# Editing a minibinder against an EthD domain-containing protein

The starting design is a 65-residue minibinder that lays its first and third helices against an EthD domain-containing protein from Gammaproteobacteria bacterium SG8_31. Every structure and binding outcome described here is computed, not measured.

Target sequence: MVRFISCLRRREDISEVDFRRYWDADEFADLVTRMARTVGAEHYQFKRTLVVEANENIQRMRGGAAPFDGIIEYWFSGRIAKLDELLEIPSTRQVLSDMNEYQAQFVDISRSCGFFTEG

Starting design: SSERDIMELILFFKIFEYLPRARGKSSAELRRVIERLVRESGLESLKLSDSTIRKLVDVMKEATR

The predicted pose of the binder on its target:
């Protein structure tokens, strides 16, 4: 079993209020759902980082990088779609395009990352 | 087959993560990107067919138009 975890950072020219609007919008929830269905994730969730002093204090005390502004997780444990089958489905191309374009409006890709973990 | 399926999923997400950098690249450039991502991710055992690579290139170009 594995998870894919996408850790996203806000663009510097986007306010925290606007980031929340993009994140909380039904369009983003729809895109995450469509992506999960396309890739065959049996479970998924996405969470916006709380804007609280505790997070700033942790960063200051440890001298670390700023926290990510949101996380998307996809779970894979059952049947996983074959790559060739995914690539033949027209909706795959659409969801990749739509998610890429949507995230570009508020996500700083150069400071974001994605990785696989144990489930 | 579940190990191969996971490796294919890894490649799919690597391609997705690359998409912001794919705009304007030629098919030949995108093929080289795919081959590089495969090597850097340790996915050589997939032995992707030319047909699969062409589909990946097409998807990347369509997704970044």
């Amino acid at each position: 079993m594995v998870r894919f975890i996408s850790c996203l950072r806000r663009r510097e020219d986007i306010s925290e209020v606007d980031f929340r609007r993009y994140w909380d919008a039904d369009e983003f929830a729809d895109l995450v759902t469509r992506m999960a269905r396309t890739v065959g994730a049996e479970h998924y969730q996405f969470k916006r980082t709380l804007v609280v002093e505790a997070n700033e204090n942790i960063q200051r005390m440890r001298g670390g990088a700023a926290p990510f502004d949101g996380i998307i997780e996809y779970w894979f444990s059952g049947r996983i779609a074959k790559l060739d089958e995914l690539l033949e489905i027209p909706s795959t191309r659409q969801v990749l395009s739509d998610m890429n374009e949507y995230q570009a409006q508020f996500v700083d890709i150069s400071r974001s990352c994605g990785f696989f973990t144990e489930g | 087959s579940s190990e191969r399926d996971i490796m294919e999923l890894i490649l799919f997400f690597k391609i997705f993560e690359y998409l912001p950098r794919a705009r304007g690249k030629s098919s030949a450039e995108l093929r080289r990107v795919i081959e590089r991502l495969v090597r850097e991710s340790g996915l050589e055992s997939l032995k992707l067919s030319d047909s699969t690579i062409r589909k990946l290139v097409d998807v990347m170009k369509e997704a970044t138009r």

On binder helix 1, L9, I10 and F13 cover a hydrophobic patch that includes F4, Y74, F76 and F116 of the target's strands, while the binder's F12, F16 and L19 face the target's helices around L96. Binder helix 3 runs along the target from L83 to S97, mixing nonpolar packing with salt bridges.

Each step makes one edit to the baseline, the best design so far, and only an improvement is carried forward.

## Step 1: E8Q

Binder E8, on helix 1, rests against target L83 and hydrogen-bonds to its backbone. Taken on its own, E8Q appears binding-neutral in the prediction, so the baseline stays. Glutamine keeps both interactions, suggesting that the charge is dispensable. The salt bridge from binder K55 to target D84 disappears without evident cost.

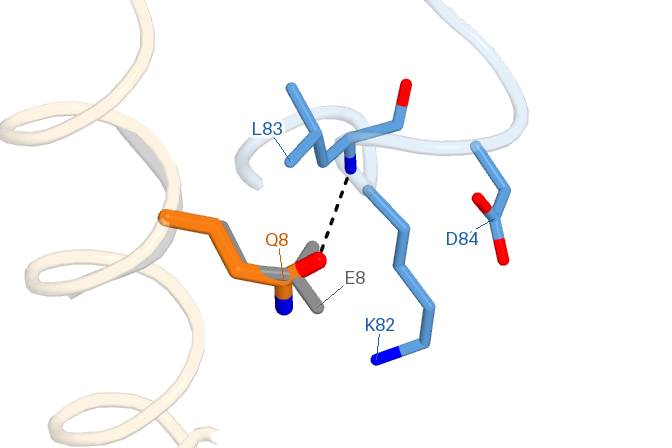
E8Q beside target K82, L83 and D84, with the old side chain gray, the new one orange and target residues blue. In every panel, a dashed line is a polar contact in that particular model; the text counts only contacts that most of the models share.

## Step 2: K55Y

On helix 3, binder K55 forms salt bridges with target D84 and E88 and lies against L87 and E88. By the model's reckoning, the K55Y variant is a far weaker binder than the baseline. It cannot be placed reliably on the target, so there are no new contacts to read. Plausibly, a bulky neutral ring is a poor substitute for a flexible cation beside these acids.

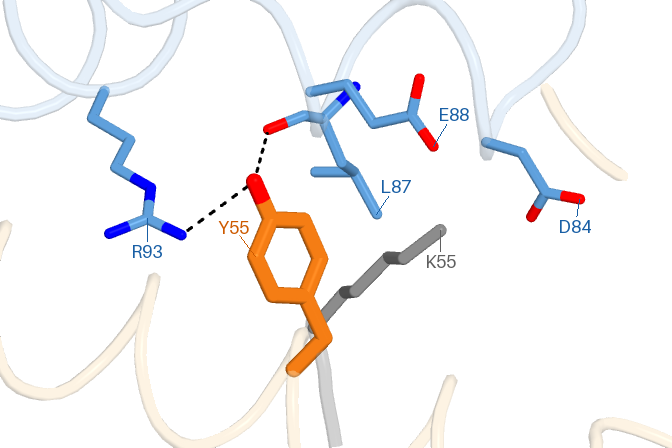
K55Y with target D84, L87, E88 and R93.

## Step 3: E8S

This edit shortens binder E8, the hydrogen-bond partner of the target's L83 backbone. Engineered into the baseline, E8S is predicted to loosen binding. Serine still touches L83 but loses the hydrogen bond. Binder F12 also leaves L83, and the salt bridges to target K82 and D84 go. Since glutamine is tolerated, reach probably matters more here than charge.

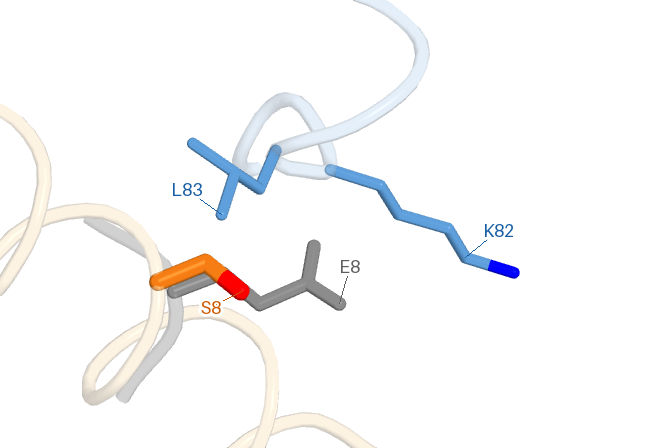
E8S with target K82 and L83.

## Step 4: F16H

Binder F16, on helix 1, sits among target M35, L96 and M99. So here's the deal with F16H: it is expected to bind about the same, and the baseline is unchanged. Histidine keeps L96 and M99 but loses M35. A smaller, more polar ring apparently does enough of the job.

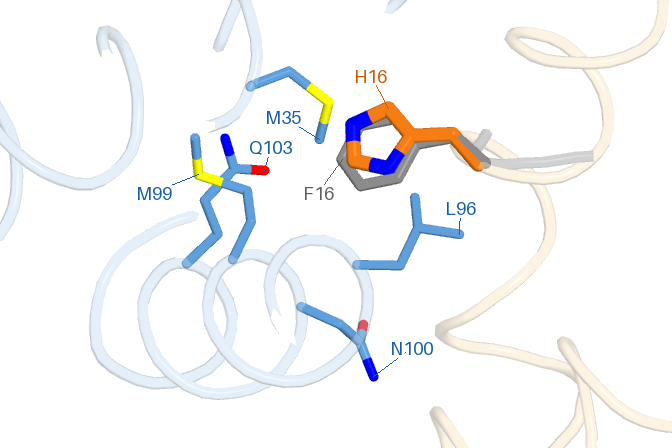
F16H among target M35, L96, M99, N100 and Q103.

## Step 5: L56F

From helix 3, binder L56 leans on target L83 and L87. With L56F, computed binding worsens. Phenylalanine meets the same leucines, so the extra bulk finds no new partner and may simply fit less well. Binder K55 loses its bridge to target D84, but that also happens harmlessly with E8Q and is unlikely to be the whole explanation.

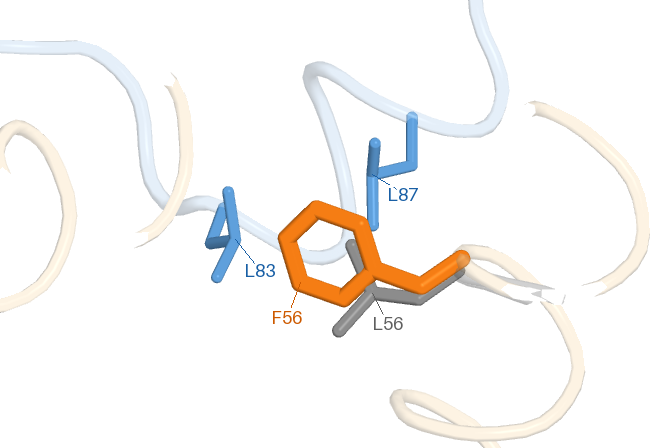
L56F with target L83 and L87.

## Step 6: E17Y

Binder E17, on helix 1, only grazes F4, S6, C113 and G114 on the target's strands. Against the baseline, E17Y loses on predicted affinity. Yet tyrosine packs against F4, C113 and G114, and hydrogen-bonds to S6 and the C113 backbone. The contacts do not explain this result, a reminder that a busier interface need not be a better one.

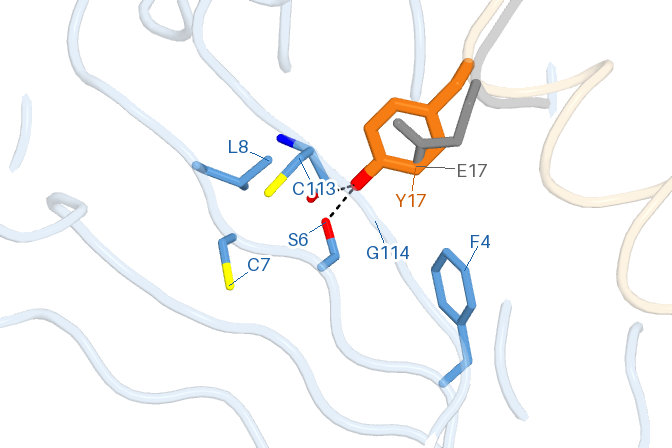
E17Y near target F4, S6, C113 and G114.

## Step 7: F16Y

This edit adds a hydroxyl to binder F16, the ring against target M35, L96 and M99. On its own, F16Y appears to favor binding in the model, and it becomes the baseline. Tyrosine keeps the same partners, so packing alone does not account for the gain. Given the histidine result, the site may accept polarity while preferring a ring large enough to reach M35.

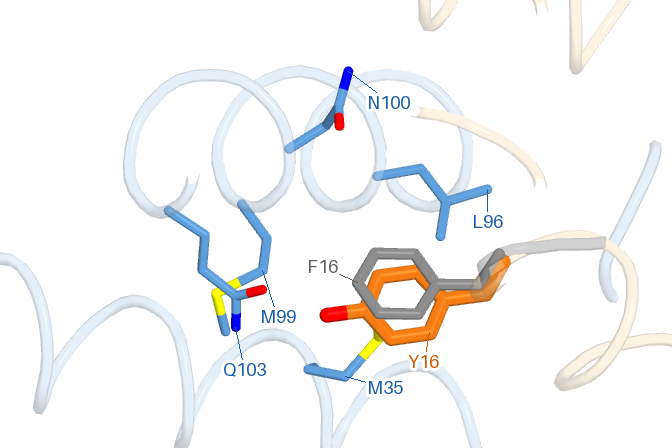
F16Y among target M35, L96, M99, N100 and Q103.

## Step 8: S1T

Binder S1, in the loop at the N-terminus, touches target I80. The model makes the S1T variant a weaker binder than the baseline, which now carries F16Y. Threonine touches I80 too, and nothing in the contacts shows why its extra methyl should hurt.

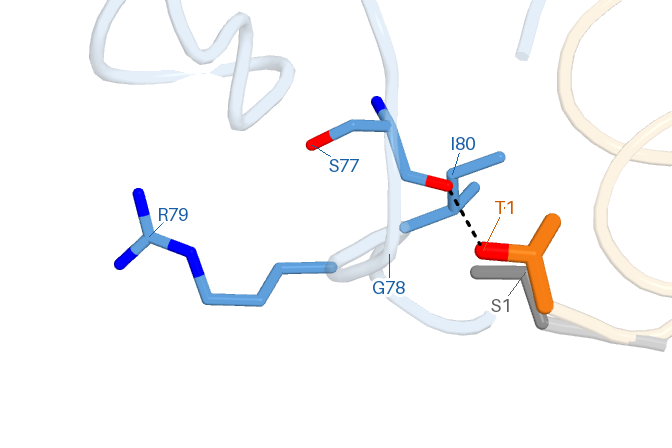
S1T beside target S77, G78, R79 and I80.

## Step 9: E62F

Near the end of helix 3, binder E62 lies against target R93 and forms a salt bridge with it. Built into the baseline, E62F tightens predicted binding and is carried forward alongside F16Y. The ring spreads over target R93, Q94 and S97, while binder V59 loses touch with target L87. Broader coverage of this helix probably outweighs the salt bridge, as even polar side chains offer methylene groups to pack against.

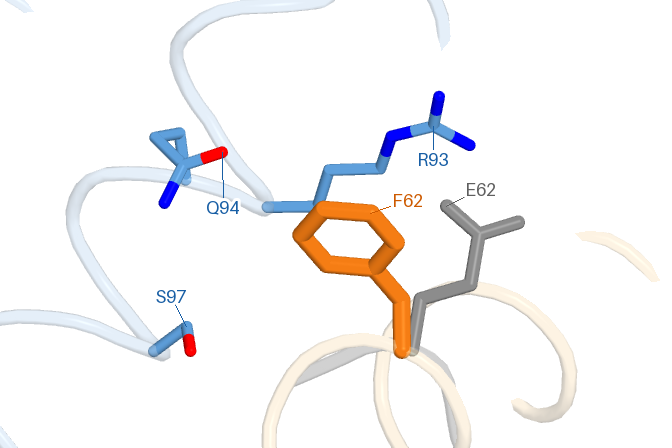
E62F with target R93, Q94 and S97.

## Step 10: L19N

Binder L19, on helix 1, rests on target L96 in the current baseline. Here's the deal with L19N: it is predicted to bind far worse. Asparagine makes only glancing contact with target L96 and N100. The likely cost is a lost leucine-to-leucine contact, which a short polar amide cannot replace.

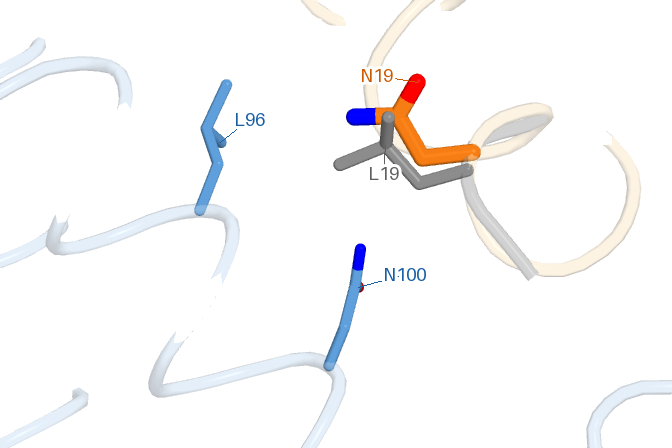
L19N with target L96 and N100.

## Step 11: F62S

Binder F62 covers target R93, Q94 and S97, and this edit trims it to serine. The modelled consequence of F62S is that binding worsens. Serine reaches only R93. Binder V59 regains target L87, and the backbone of binder A63 hydrogen-bonds to target S97, but these gains apparently fail to make up for the ring.

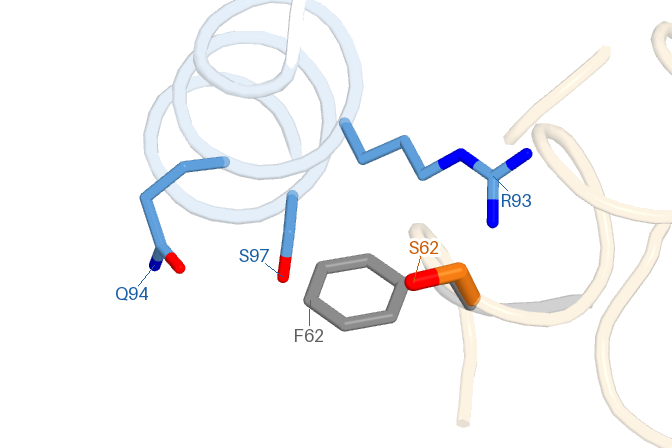
F62S with target R93, Q94 and S97.

## Step 12: L9G

On helix 1, binder L9 nestles among target F76, I80 and F116. Against the baseline, L9G loses heavily on predicted affinity. Glycine scarcely reaches I80 and F116, and binder D5 loses both its contact with target I80 and its salt bridge to K82. Removing the side chain probably leaves a cavity, and glycine may also destabilize the helix.

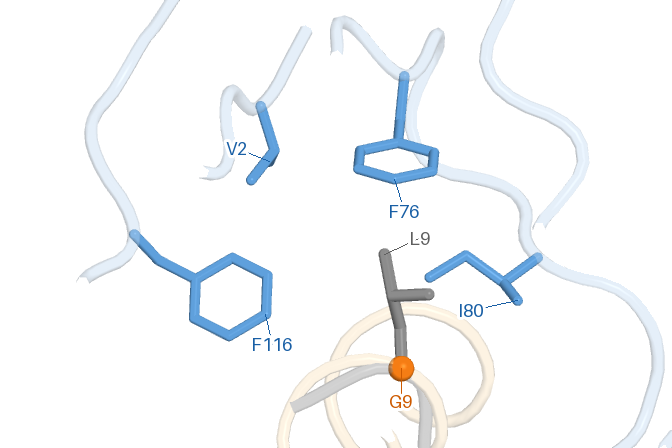
L9G among target V2, F76, I80 and F116.

## Step 13: I10L

Next along helix 1, binder I10 contacts target F116. Taken alone, I10L appears to disfavor binding in the prediction. Leucine still meets F116, while over on helix 3, binder K55 stops packing against target E88. Isoleucine's branching may fit better, but the contacts give no clear cause.

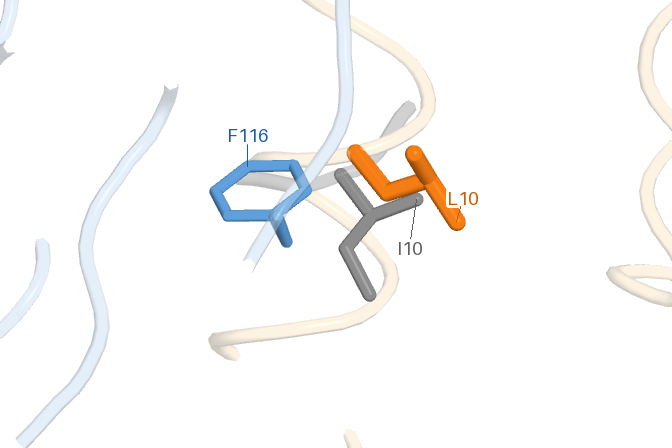
I10L with target F116.

## Step 14: T52H

Binder T52, on helix 3, sits against target D84 and hydrogen-bonds to it. By the model's reckoning, T52H gives a weaker binder than the baseline. Histidine preserves both interactions, but binder K55 loses its salt bridge to D84 and its packing against target E88. The larger ring may disturb the lysine, which is one helical turn away.

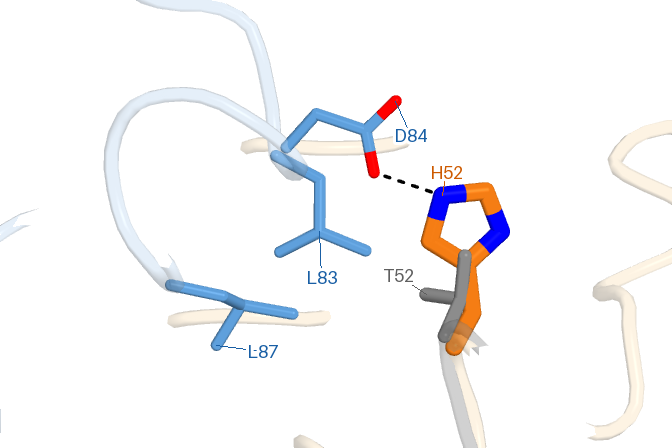
T52H with target L83, D84 and L87.

## Step 15: E17P

In the current baseline, binder E17 lies against target F4. Introducing E17P is predicted to loosen binding sharply, and no trustworthy bound arrangement emerges. Proline lacks the backbone amide hydrogen that a helix uses, so at this position it may distort helix 1, which supplies much of the interface.

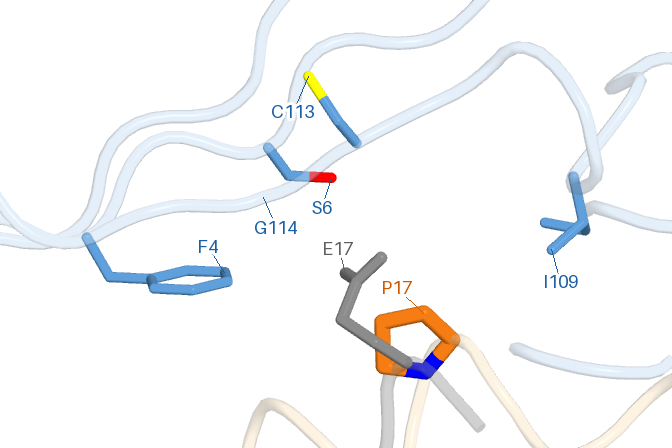
E17P with target F4, S6, I109, C113 and G114.

## Step 16: P20V

Further along helix 1, the binder's existing proline, P20, touches I109 in a target loop. The story with P20V is that it binds worse in the model. Valine retains I109, so the contacts leave the loss unexplained. Proline may set a local backbone shape that suits this spot.

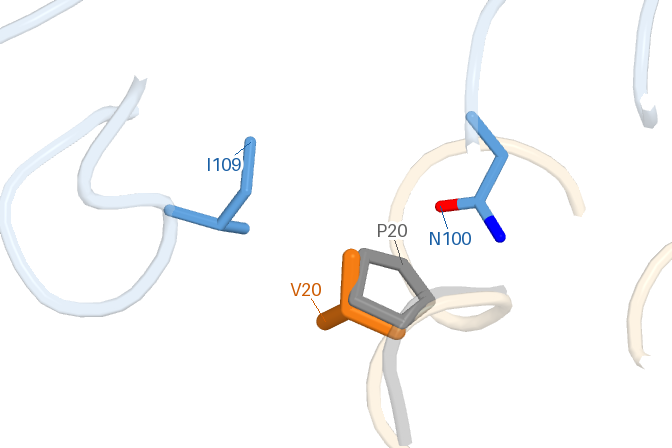
P20V with target N100 and I109.

## Step 17: L9D

This edit puts a carboxylate in place of binder L9, amid target F76, I80 and F116. With L9D, computed binding worsens greatly. Aspartate keeps F76 and I80 but loses F116, and binder D5 slips off I80. Burying a charge is probably costly, and together with the glycine result this argues that the site needs hydrophobic bulk.

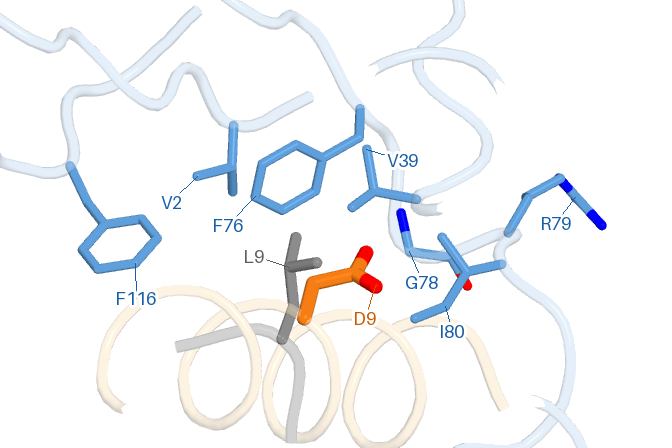
L9D among target V2, V39, F76, I80 and F116.

## Step 18: F62D

Here an acid replaces binder F62, the ring across target R93, Q94 and S97. Against the baseline, F62D loses on modelled affinity. Aspartate touches only R93, forming a salt bridge. Binder L56 and V59 regain target L83 and L87, respectively, and the binder's A63 backbone bonds to target S97. Glutamate, serine and aspartate all trail phenylalanine, which supports broad packing as the useful feature.

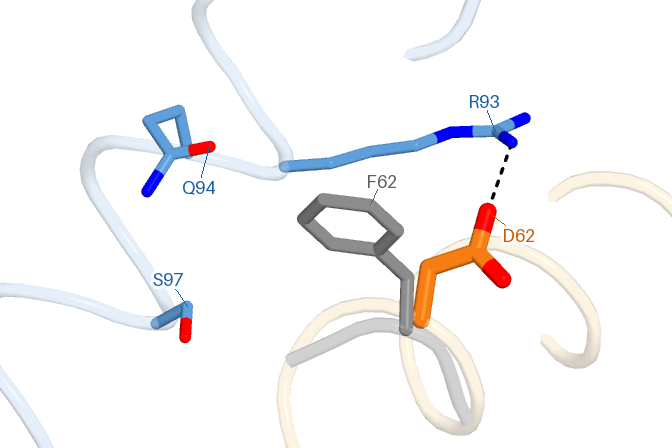
F62D with target R93, Q94 and S97.

## Step 19: A63Y

Binder A63, on helix 3, tucks against target L96 and S97. Taken on its own, A63Y is predicted to disfavor binding. Tyrosine keeps S97 but trades L96 for target N100, and binder K55 no longer packs against target E88. The ring is probably too large for the space that the methyl occupies.

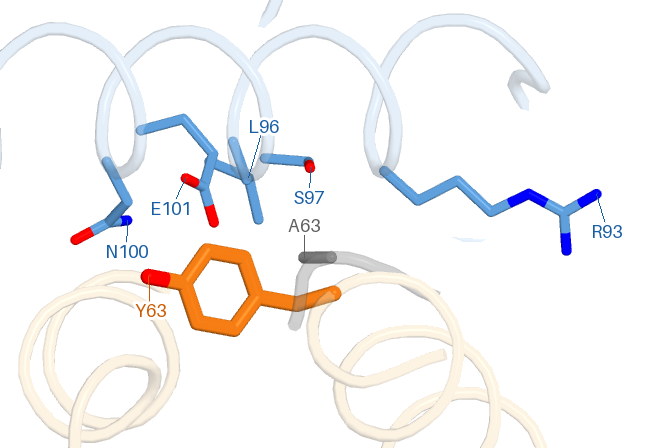
A63Y near target R93, L96, S97, N100 and E101.

## The final design: F16Y/E62F

The best design overall is F16Y/E62F: SSERDIMELILFFKIYEYLPRARGKSSAELRRVIERLVRESGLESLKLSDSTIRKLVDVMKFATR

It is predicted to bind far better than the starting design, and its interface is modelled with confidence. In this complex, binder Y16 also hydrogen-bonds to target Q103. That may contribute to tyrosine's advantage, although the bond is not seen when F16Y first enters.

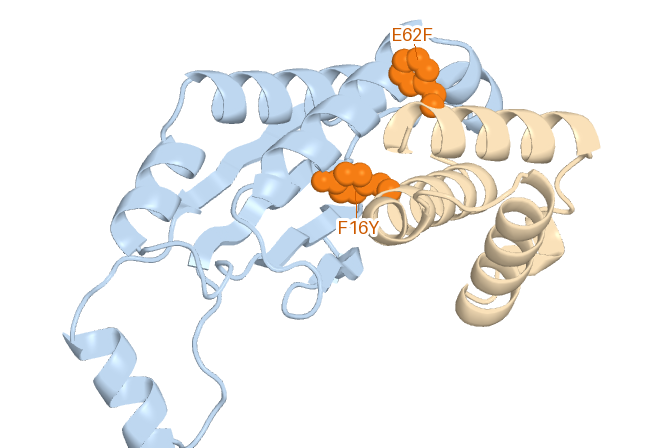
The whole final complex, with the target pale blue, the binder pale orange and the F16Y/E62F side chains as orange spheres.

## What this target wants from a binder

The predictions favor a hydrophobic face on binder helix 1. Leucine suits position 9, against target F76, I80 and F116, and position 19, against target L96, and the small or polar replacements tried there are very costly. Binder F12 and F13 pack extensively, though no edit tests them. Tyrosine is the best ring tried at 16, and position 8 appears to need a hydrogen-bonding side chain long enough to reach the target's L83 backbone, charged or not.

On binder helix 3, the predictions favor lysine at 55 beside target D84 and E88, and phenylalanine at 62 across target R93, Q94 and S97. They prefer the compact T52, L56 and A63 to the larger rings tried there.

They also argue against proline or tyrosine at binder position 17, valine in place of P20, and even the conservative S1T and I10L. Above all, they favor keeping the hydrophobic leucines and the lysine in place, with aromatic rings at 16 and 62.